# Fitting a nanobody to a β-sheet surface of glucose-inhibited division protein B

A binder that lies across a β-sheet must displace water from nonpolar side chains without stranding the polar groups among them. This was the problem posed by glucose-inhibited division protein B from an unclassified Veillonella, where the site comprised several strands and their adjoining loops. Nothing was assayed: every structure and every effect on binding was a model's prediction.

Target sequence: MGLHKVTTLHGRAEDISHDSAHREAYDLVTSRAVARLPVLLEWALPYVKQNGYMVALKGAAYEEEMAEASKALKILKGSIEQVKPVQLPTLDDKRAIIYIKKTGVTPKLYPRKPKDIKTKPLV

Starting nanobody: EVQLVESGGGLVQAGGSLRLSCAASGSNYIALVMGWYRQAPGKQRVVVASILPIGIAFYSNSVKGRFTISRDNAKNTVYLQMNSLKPEDTAVYYCWLLTDDFRDYWGQGTQVTVSS

Predicted structure:
Amino acid sequence: MGLHKVTTLHGRAEDISHDSAHREAYDLVTSRAVARLPVLLEWALPYVKQNGYMVALKGAAYEEEMAEASKALKILKGSIEQVKPVQLPTLDDKRAIIYIKKTGVTPKLYPRKPKDIKTKPLV
Amino acid sequence: EVQLVESGGGLVQAGGSLRLSCAASGSNYIALVMGWYRQAPGKQRVVVASILPIGIAFYSNSVKGRFTISRDNAKNTVYLQMNSLKPEDTAVYYCWLLTDDFRDYWGQGTQVTVSS
């Protein structure tokens, strides 16, 4: 196994993950982008090595977003390994950290062009 | 504001051991990832190990089998047990924290020197 690599995705990530230097090159991926989980999965999973992880923090709708993500997980080759509910003492909003394991190779079609991801999410 | 306080660095002979610790202070944040980077003289800062709240750890190949990262979630503290130290492990070691707003926080660093 080569160097351990961690990245946080900053905004537009679709073109970069088609580059072999970045595609499936990271042990751990997080994302600053705000989007529903199926969209985040399509942006992030192409960066993750097999058996690596994507870490997502979701707000109050995290259970609904997880239900929406079943198709994306199957297509992109990821699996929700654990959901850790979290609370901040001064906030009453519901949050969770979702840990997604990369279980296989993401097909080369993904990520699709930005318009398709936005208008036809993998739901 | 999050502050990271490292301890445990020092001078050790090759083959020896050191244990680093790093406590993250502050409130109203969630620690998504904690870890250790190091920077040898004249080199870039590189990741040594990182760990998730659920206990899954990642290591660079140069330290795998010799170093062990662990964390105490209740104390927001991360540890690095460094065994079988080599002169090439000589570096400033930096604690690293990624929080829920996706900001990186760094400690001031602690010197580890391994004499041959």
């Amino acid at each position: 196994m080569g160097l351990h690599k961690v990245t946080t995705l900053h905004g537009r990530a679709e073109d970069i993950s088609h580059d072999s230097a970045h595609r499936e090159a990271y042990d751990l991926v997080t994302s600053r982008a705000v989007a529903r989980l199926p969209v985040l999965l399509e942006w992030a999973l192409p960066y993750v090595k097999q058996n690596g992880y994507m870490v997502a923090l979701k707000g109050a709708a995290y259970e609904e977003e997880m239900a929406e993500a079943s198709k994306a997980l199957k297509i992109l080759k990821g699996s929700i390994e654990q959901v850790k509910p979290v609370q901040l003492p001064t906030l009453d909003d519901k949050r969770a950290i979702i840990y997604i394991k990369k279980t296989g190779v993401t097909p080369k079609l993904y990520p699709r062009k930005p318009k398709d991801i936005k208008t036809k999410p993998l739901v | 504001e999050v502050q990271l306080v490292e301890s445990g660095g020092g001078l050790v002979q090759a083959g020896g051991s050191l244990r680093l610790s790093c406590a993250a202070s502050g409130s109203n944040y969630i620690a998504l990832v904690m870890g250790w980077y190091r920077q040898a003289p004249g080199k870039q800062r590189v990741v040594v190990a990182s760990i998730l709240p659920i206990g899954i750890a990642f290591y660079s190949n140069s330290v795998k089998g010799r170093f062990t990262i662990s964390r105490d979630n209740a104390k927001n503290t991360v540890y690095l047990q460094m065994n079988s130290l080599k002169p090439e492990d000589t570096a400033v070691y930096y604690c690293w924290l990624l929080t829920d707003d996706f900001r990186d926080y760094w400690g001031q660093g602690t010197q580890v020197t391994v004499s041959s």

Residues were numbered sequentially along each chain, without an antibody scheme. Initially, CDR1 reached the target loop from V86 to T90, CDR2 covered target Y53 and Y99, and CDR3 lay against target T30 to R32 and L57. Each step mutated the current lead, the best design up to that point.

## CDR1 and the residues facing the sheet

Given Y29F/I56Y, the first variant was expected to fall far short of the starting nanobody in binding. Binder I56 had rested against target Y53, while Y29 only grazed target L88. The variant could not be placed reliably on the target, so its contacts offered no explanation.

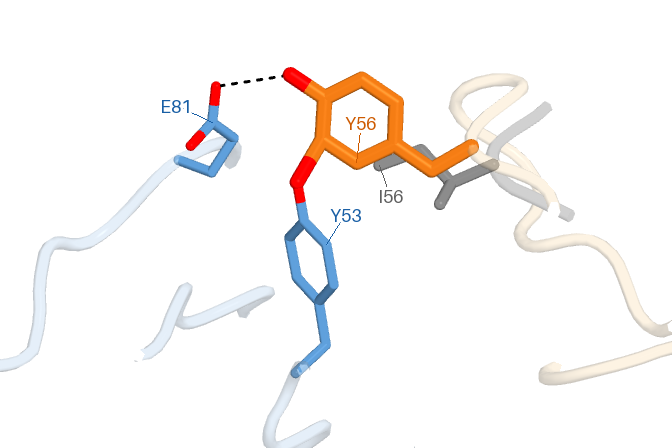
Binder I56Y near target Y53 and E81, with the old side chain gray, the new one orange and target residues blue. These views use one predicted model apiece and draw its polar contacts as dashes; a bond that most other predictions lack is treated as absent in the text.

In step 2, I30Q/I54F/D100W was predicted to bind more strongly than the start, and it became the current lead. Binder Q30 exchanged nonpolar contacts with target V86 and L88 for hydrogen bonds to the backbone of P85 and Q87. F54 added target Y53 to its neighbours Q82 and Y99. Where D100 had met only target L57, W100 also reached V86, L88, L91 and R95. An indole plausibly suited this largely aliphatic patch better than a carboxylate, but the pose shifted and no mutation could be credited alone.

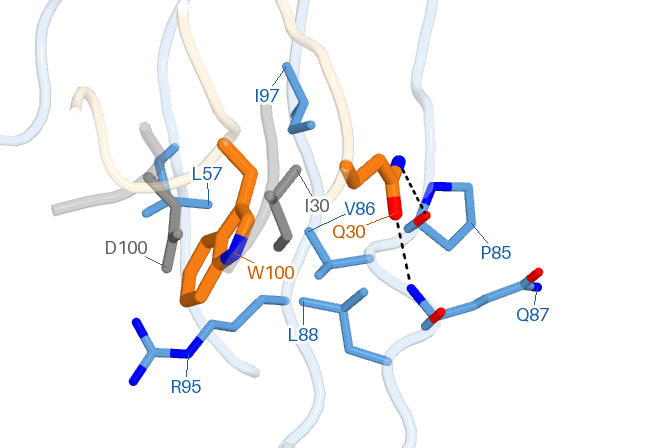
Binder I30Q and D100W with target L57, P85 to L88, R95 and I97.

Under Y29F/Q30T/F54I, in step 3, modelled affinity fell sharply. The shorter threonine lost glutamine's hydrogen bonds to the target backbone, I54 met target K84 and Y99 but left Y53 and Q82, and F29 made no lasting contact. Binder L32 also lost its backbone hydrogen bond to target Y99. Any of these changes may have contributed.

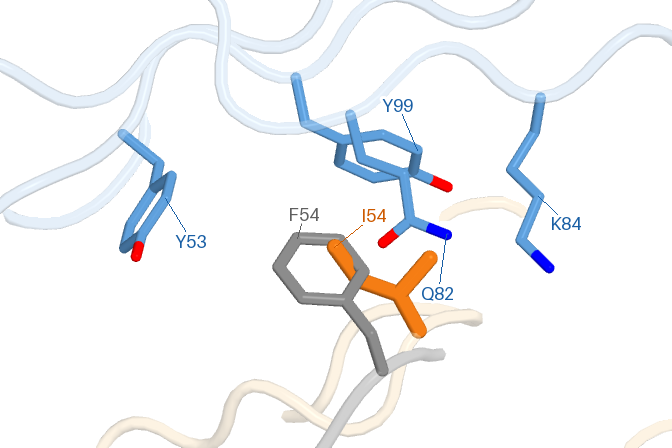
Binder F54I among target Y53, Q82, K84 and Y99.

## The aromatic residues of CDR2 and CDR3

Introduced in step 4, F58S/W96Q was a large setback for predicted binding. Binder F58 had covered target D27 and Y53, whereas W96 only brushed target K5. Two rings gave way to smaller polar groups, but without a dependable model of the complex the cause remained open.

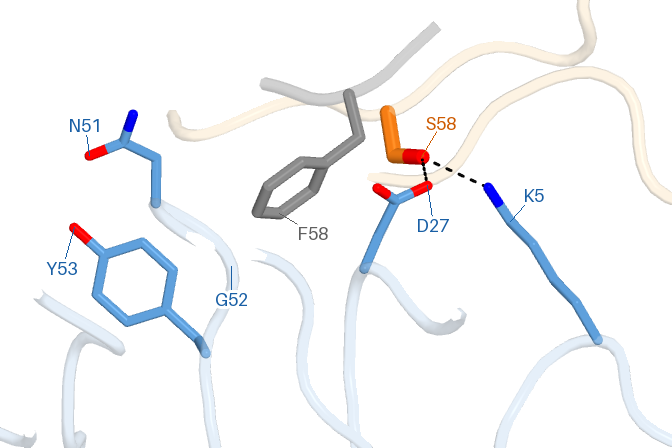
Binder F58S near target D27, N51, G52 and Y53.

Given I56F/F58Y, the variant of step 5 was expected to bind far less well than the current lead. Both original side chains had leaned on target Y53. Extra bulk may have crowded that tyrosine, as it may have with I56Y, although neither variant yielded a credible binding geometry.

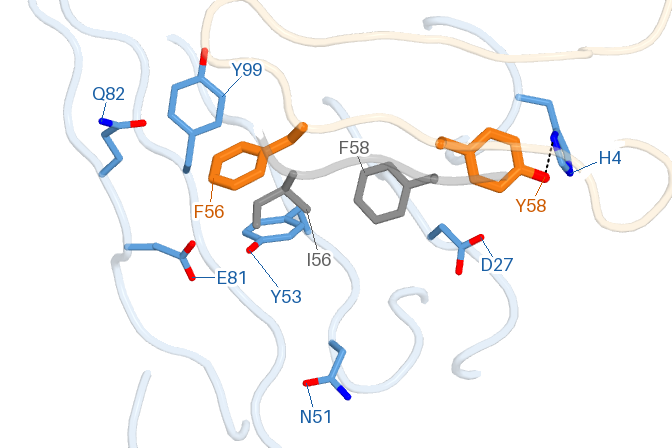
Binder I56F and F58Y near target D27, Y53, Q82 and Y99.

In step 6, the F54I/F102M variant bound much less strongly in the model. I54 again lost target Y53 while gaining K84, and M102 kept target T30, S31 and R32 but lost L57. The nanobody shifted, breaking the hydrogen bond from Q30 to target P85. The two flat rings had probably helped to seat it, though their contributions could not be separated.

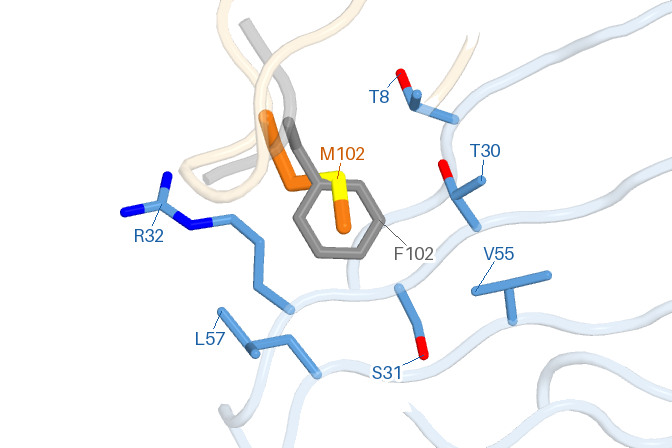
Binder F102M beside target T30, S31, R32 and L57.

Under F58I/W96Y/W100Y, in step 7, computed affinity dropped steeply. The mutations replaced the ring on target D27 and Y53, the indole near target K5, and the indole spanning the patch around target L57 and L88. No trustworthy pose emerged to show which mattered most.

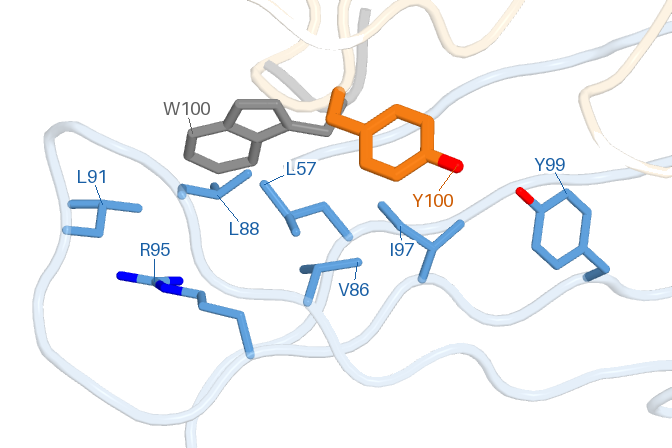
Binder W100Y among target L57, V86, L88, L91 and R95.

## CDR1 and CDR2 around target Y53 and Y99

Introduced in step 8, Y29F/L32I improved predicted binding and was carried forward. F29 skimmed target L88 as the tyrosine had. I32 touched target V55, I97 and Y99 only lightly, without the backbone hydrogen bond that L32 had made to Y99, while binder D101 gained a backbone hydrogen bond to target R32. These contacts did not readily explain the gain, but Y29F, present in two earlier losses, was evidently tolerable here.

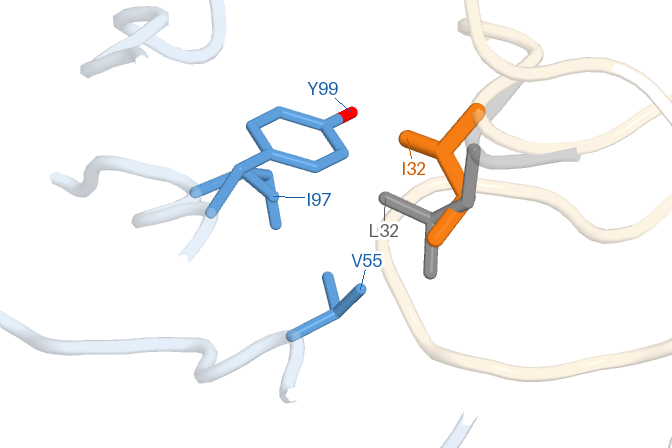
Binder L32I beside target V55, I97 and Y99.

Given F58N alone, the variant of step 9 was expected to fall short of the current lead in binding. Asparagine stayed against target D27 but lost Y53, and binder L52 parted from target L28. This suggested that a small amide could not replace the phenyl ring as a cover for the tyrosine.

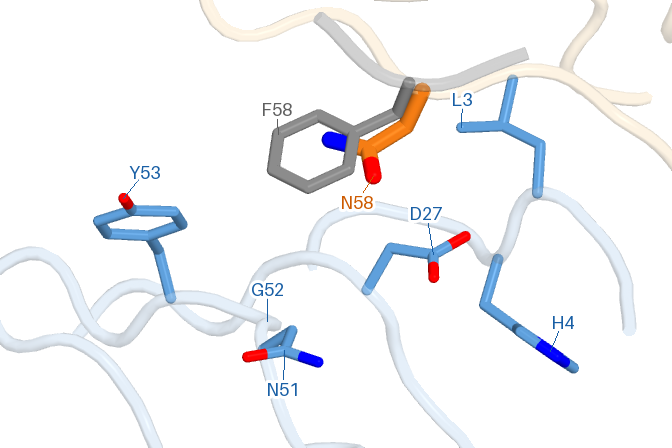
Binder F58N near target D27, G52 and Y53.

In step 10, the A31D variant was computed to bind more strongly and became the current lead. Alanine had made no persistent contact, and aspartate only grazed target I97 and Y99. However, binder I32 settled onto target V55 and recovered the backbone hydrogen bond to Y99, and W100 reached target I97. Binder D101 lost its bond to target R32, and F102 its contact with target V55. The benefit may have been indirect, through the conformation of CDR1.

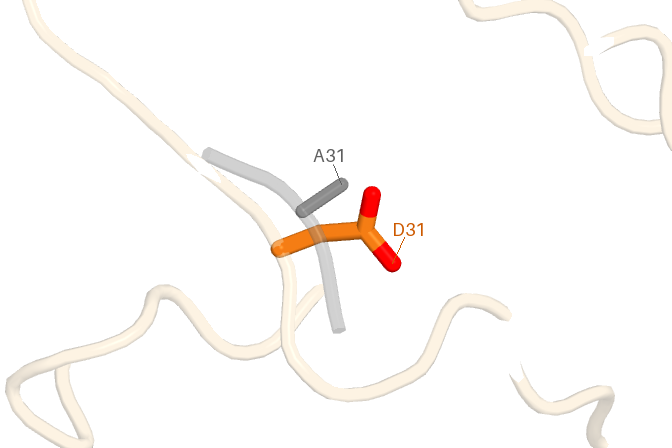
Binder A31D, with no target residue close enough to be drawn.

## CDR2 and CDR3 along target D27 to R32

Under S50F/T99D/D101N, in step 11, predicted affinity held roughly steady, and the current lead was retained. Unlike serine, F50 reached target L3, D27 and L28, but binder L52 lost L28, so one contact may simply have replaced another. Binder position 99 remained unengaged, and N101 brushed target R32 and L57 as aspartate had.

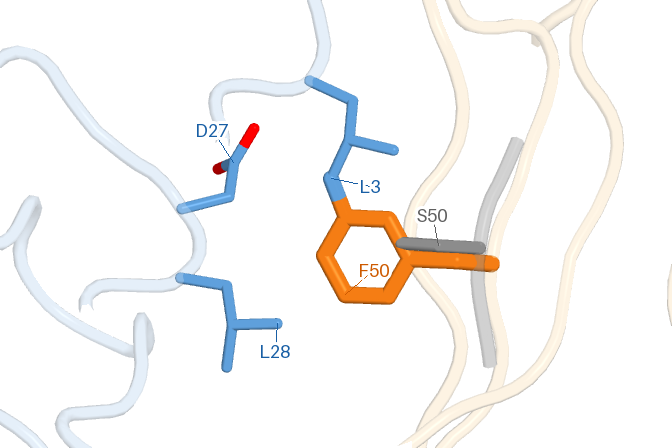
Binder S50F beside target L3, D27 and L28.

Introduced in step 12, Q30S/F102D was a major setback for modelled binding. Serine touched target V86 but lacked glutamine's hydrogen bonds to the loop. D102 kept target L57 and lost T30, S31 and R32, while W100 came off target L57. A new salt bridge between binder D31 and target K84 did not compensate. Shorter reach and the cost of desolvating a carboxylate were both plausible causes.

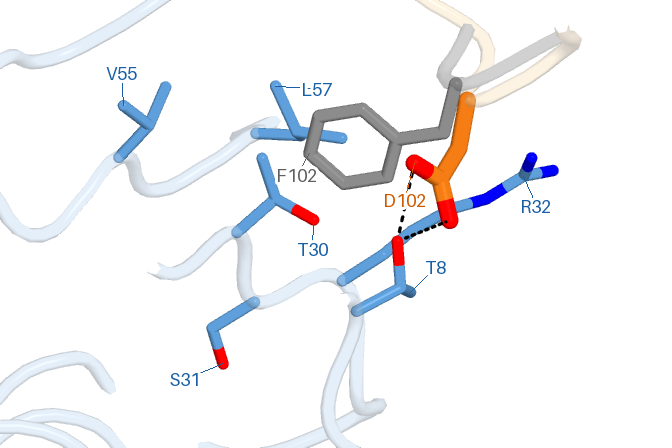
Binder F102D near target T30, S31, R32 and L57.

Given S50F alone, the variant of step 13 was expected roughly to equal the current lead in binding, and it was not kept. The ring met target D27 and L28, and binder L52 again lost L28, supporting the idea of an even exchange.

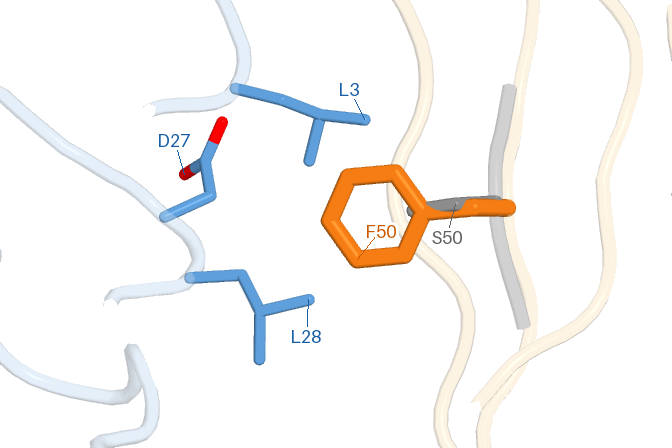
Binder S50F with target L3, D27 and L28.

## The CDR2 tip and CDR3

In step 14, P53S/F54G was predicted to bind far less strongly. Serine formed hydrogen bonds to target K84 and Y99, against which proline had rested, but glycine gave up target Y53 and Y99 and scarcely reached Q82. Binder I32 also lost its backbone hydrogen bond to target Y99. The new polar contacts apparently could not offset the missing nonpolar surface and a probably looser loop.

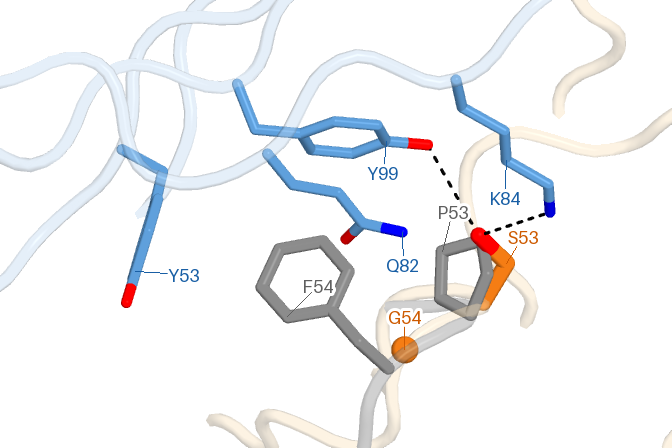
Binder P53S and F54G with target Y53, Q82, K84 and Y99.

Under T99D alone, in step 15, computed affinity was about unchanged, and the mutation was set aside. Neither side chain engaged the target consistently, which presumably left the added charge with little to influence.

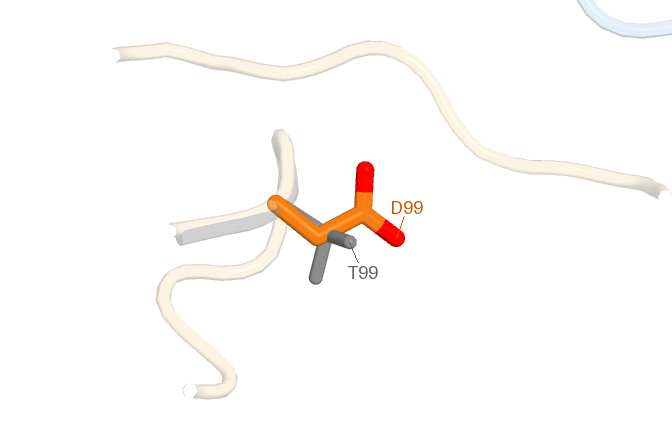
Binder T99D, with no target residue near enough to be shown.

Introduced in step 16, F102N was a severe setback for predicted binding. Phenylalanine had spanned target T30, S31, R32 and L57, whereas asparagine retained only R32. Together with the methionine and aspartate variants, this isolated mutation suggested that a broad, rigid ring was needed to bridge the two strands.

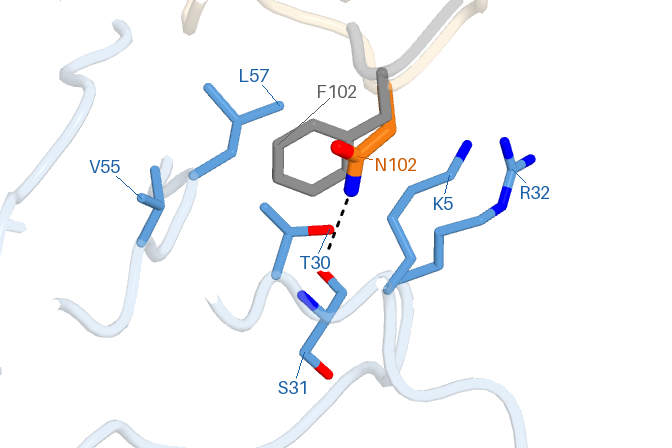
Binder F102N near target T30, S31, R32 and L57.

## What the site favored

The best design came from step 10 and carried Y29F/I30Q/A31D/L32I/I54F/D100W. It was predicted to bind far better than the start, through a confidently modelled interface.

Final nanobody: EVQLVESGGGLVQAGGSLRLSCAASGSNFQDIVMGWYRQAPGKQRVVVASILPFGIAFYSNSVKGRFTISRDNAKNTVYLQMNSLKPEDTAVYYCWLLTWDFRDYWGQGTQVTVSS

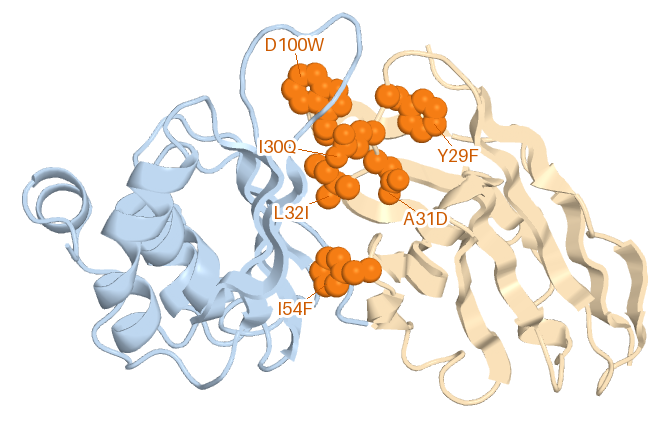
The final complex, with the target pale blue, the binder pale orange and side chains that differ from the start as orange spheres.

The predictions favored aromatic cover across the sheet: binder F54 on target Y53, Q82 and Y99, F58 on target D27 and Y53, W100 on the patch around target L57 and L88, and F102 between target T30 and L57. Single mutations supported F58 and F102, while the case for F54 and W100 rested on combined changes. In CDR1, the favored residues were a glutamine at position 30 long enough to reach the target backbone, aspartate at 31, and an aliphatic side chain at 32 over target V55 and I97.

The predictions disfavored small or polar replacements for those four rings, as well as combinations that shortened binder Q30 or put an aromatic residue at position 56. A further ring at binder position 50 or a charge at 99 brought no expected gain.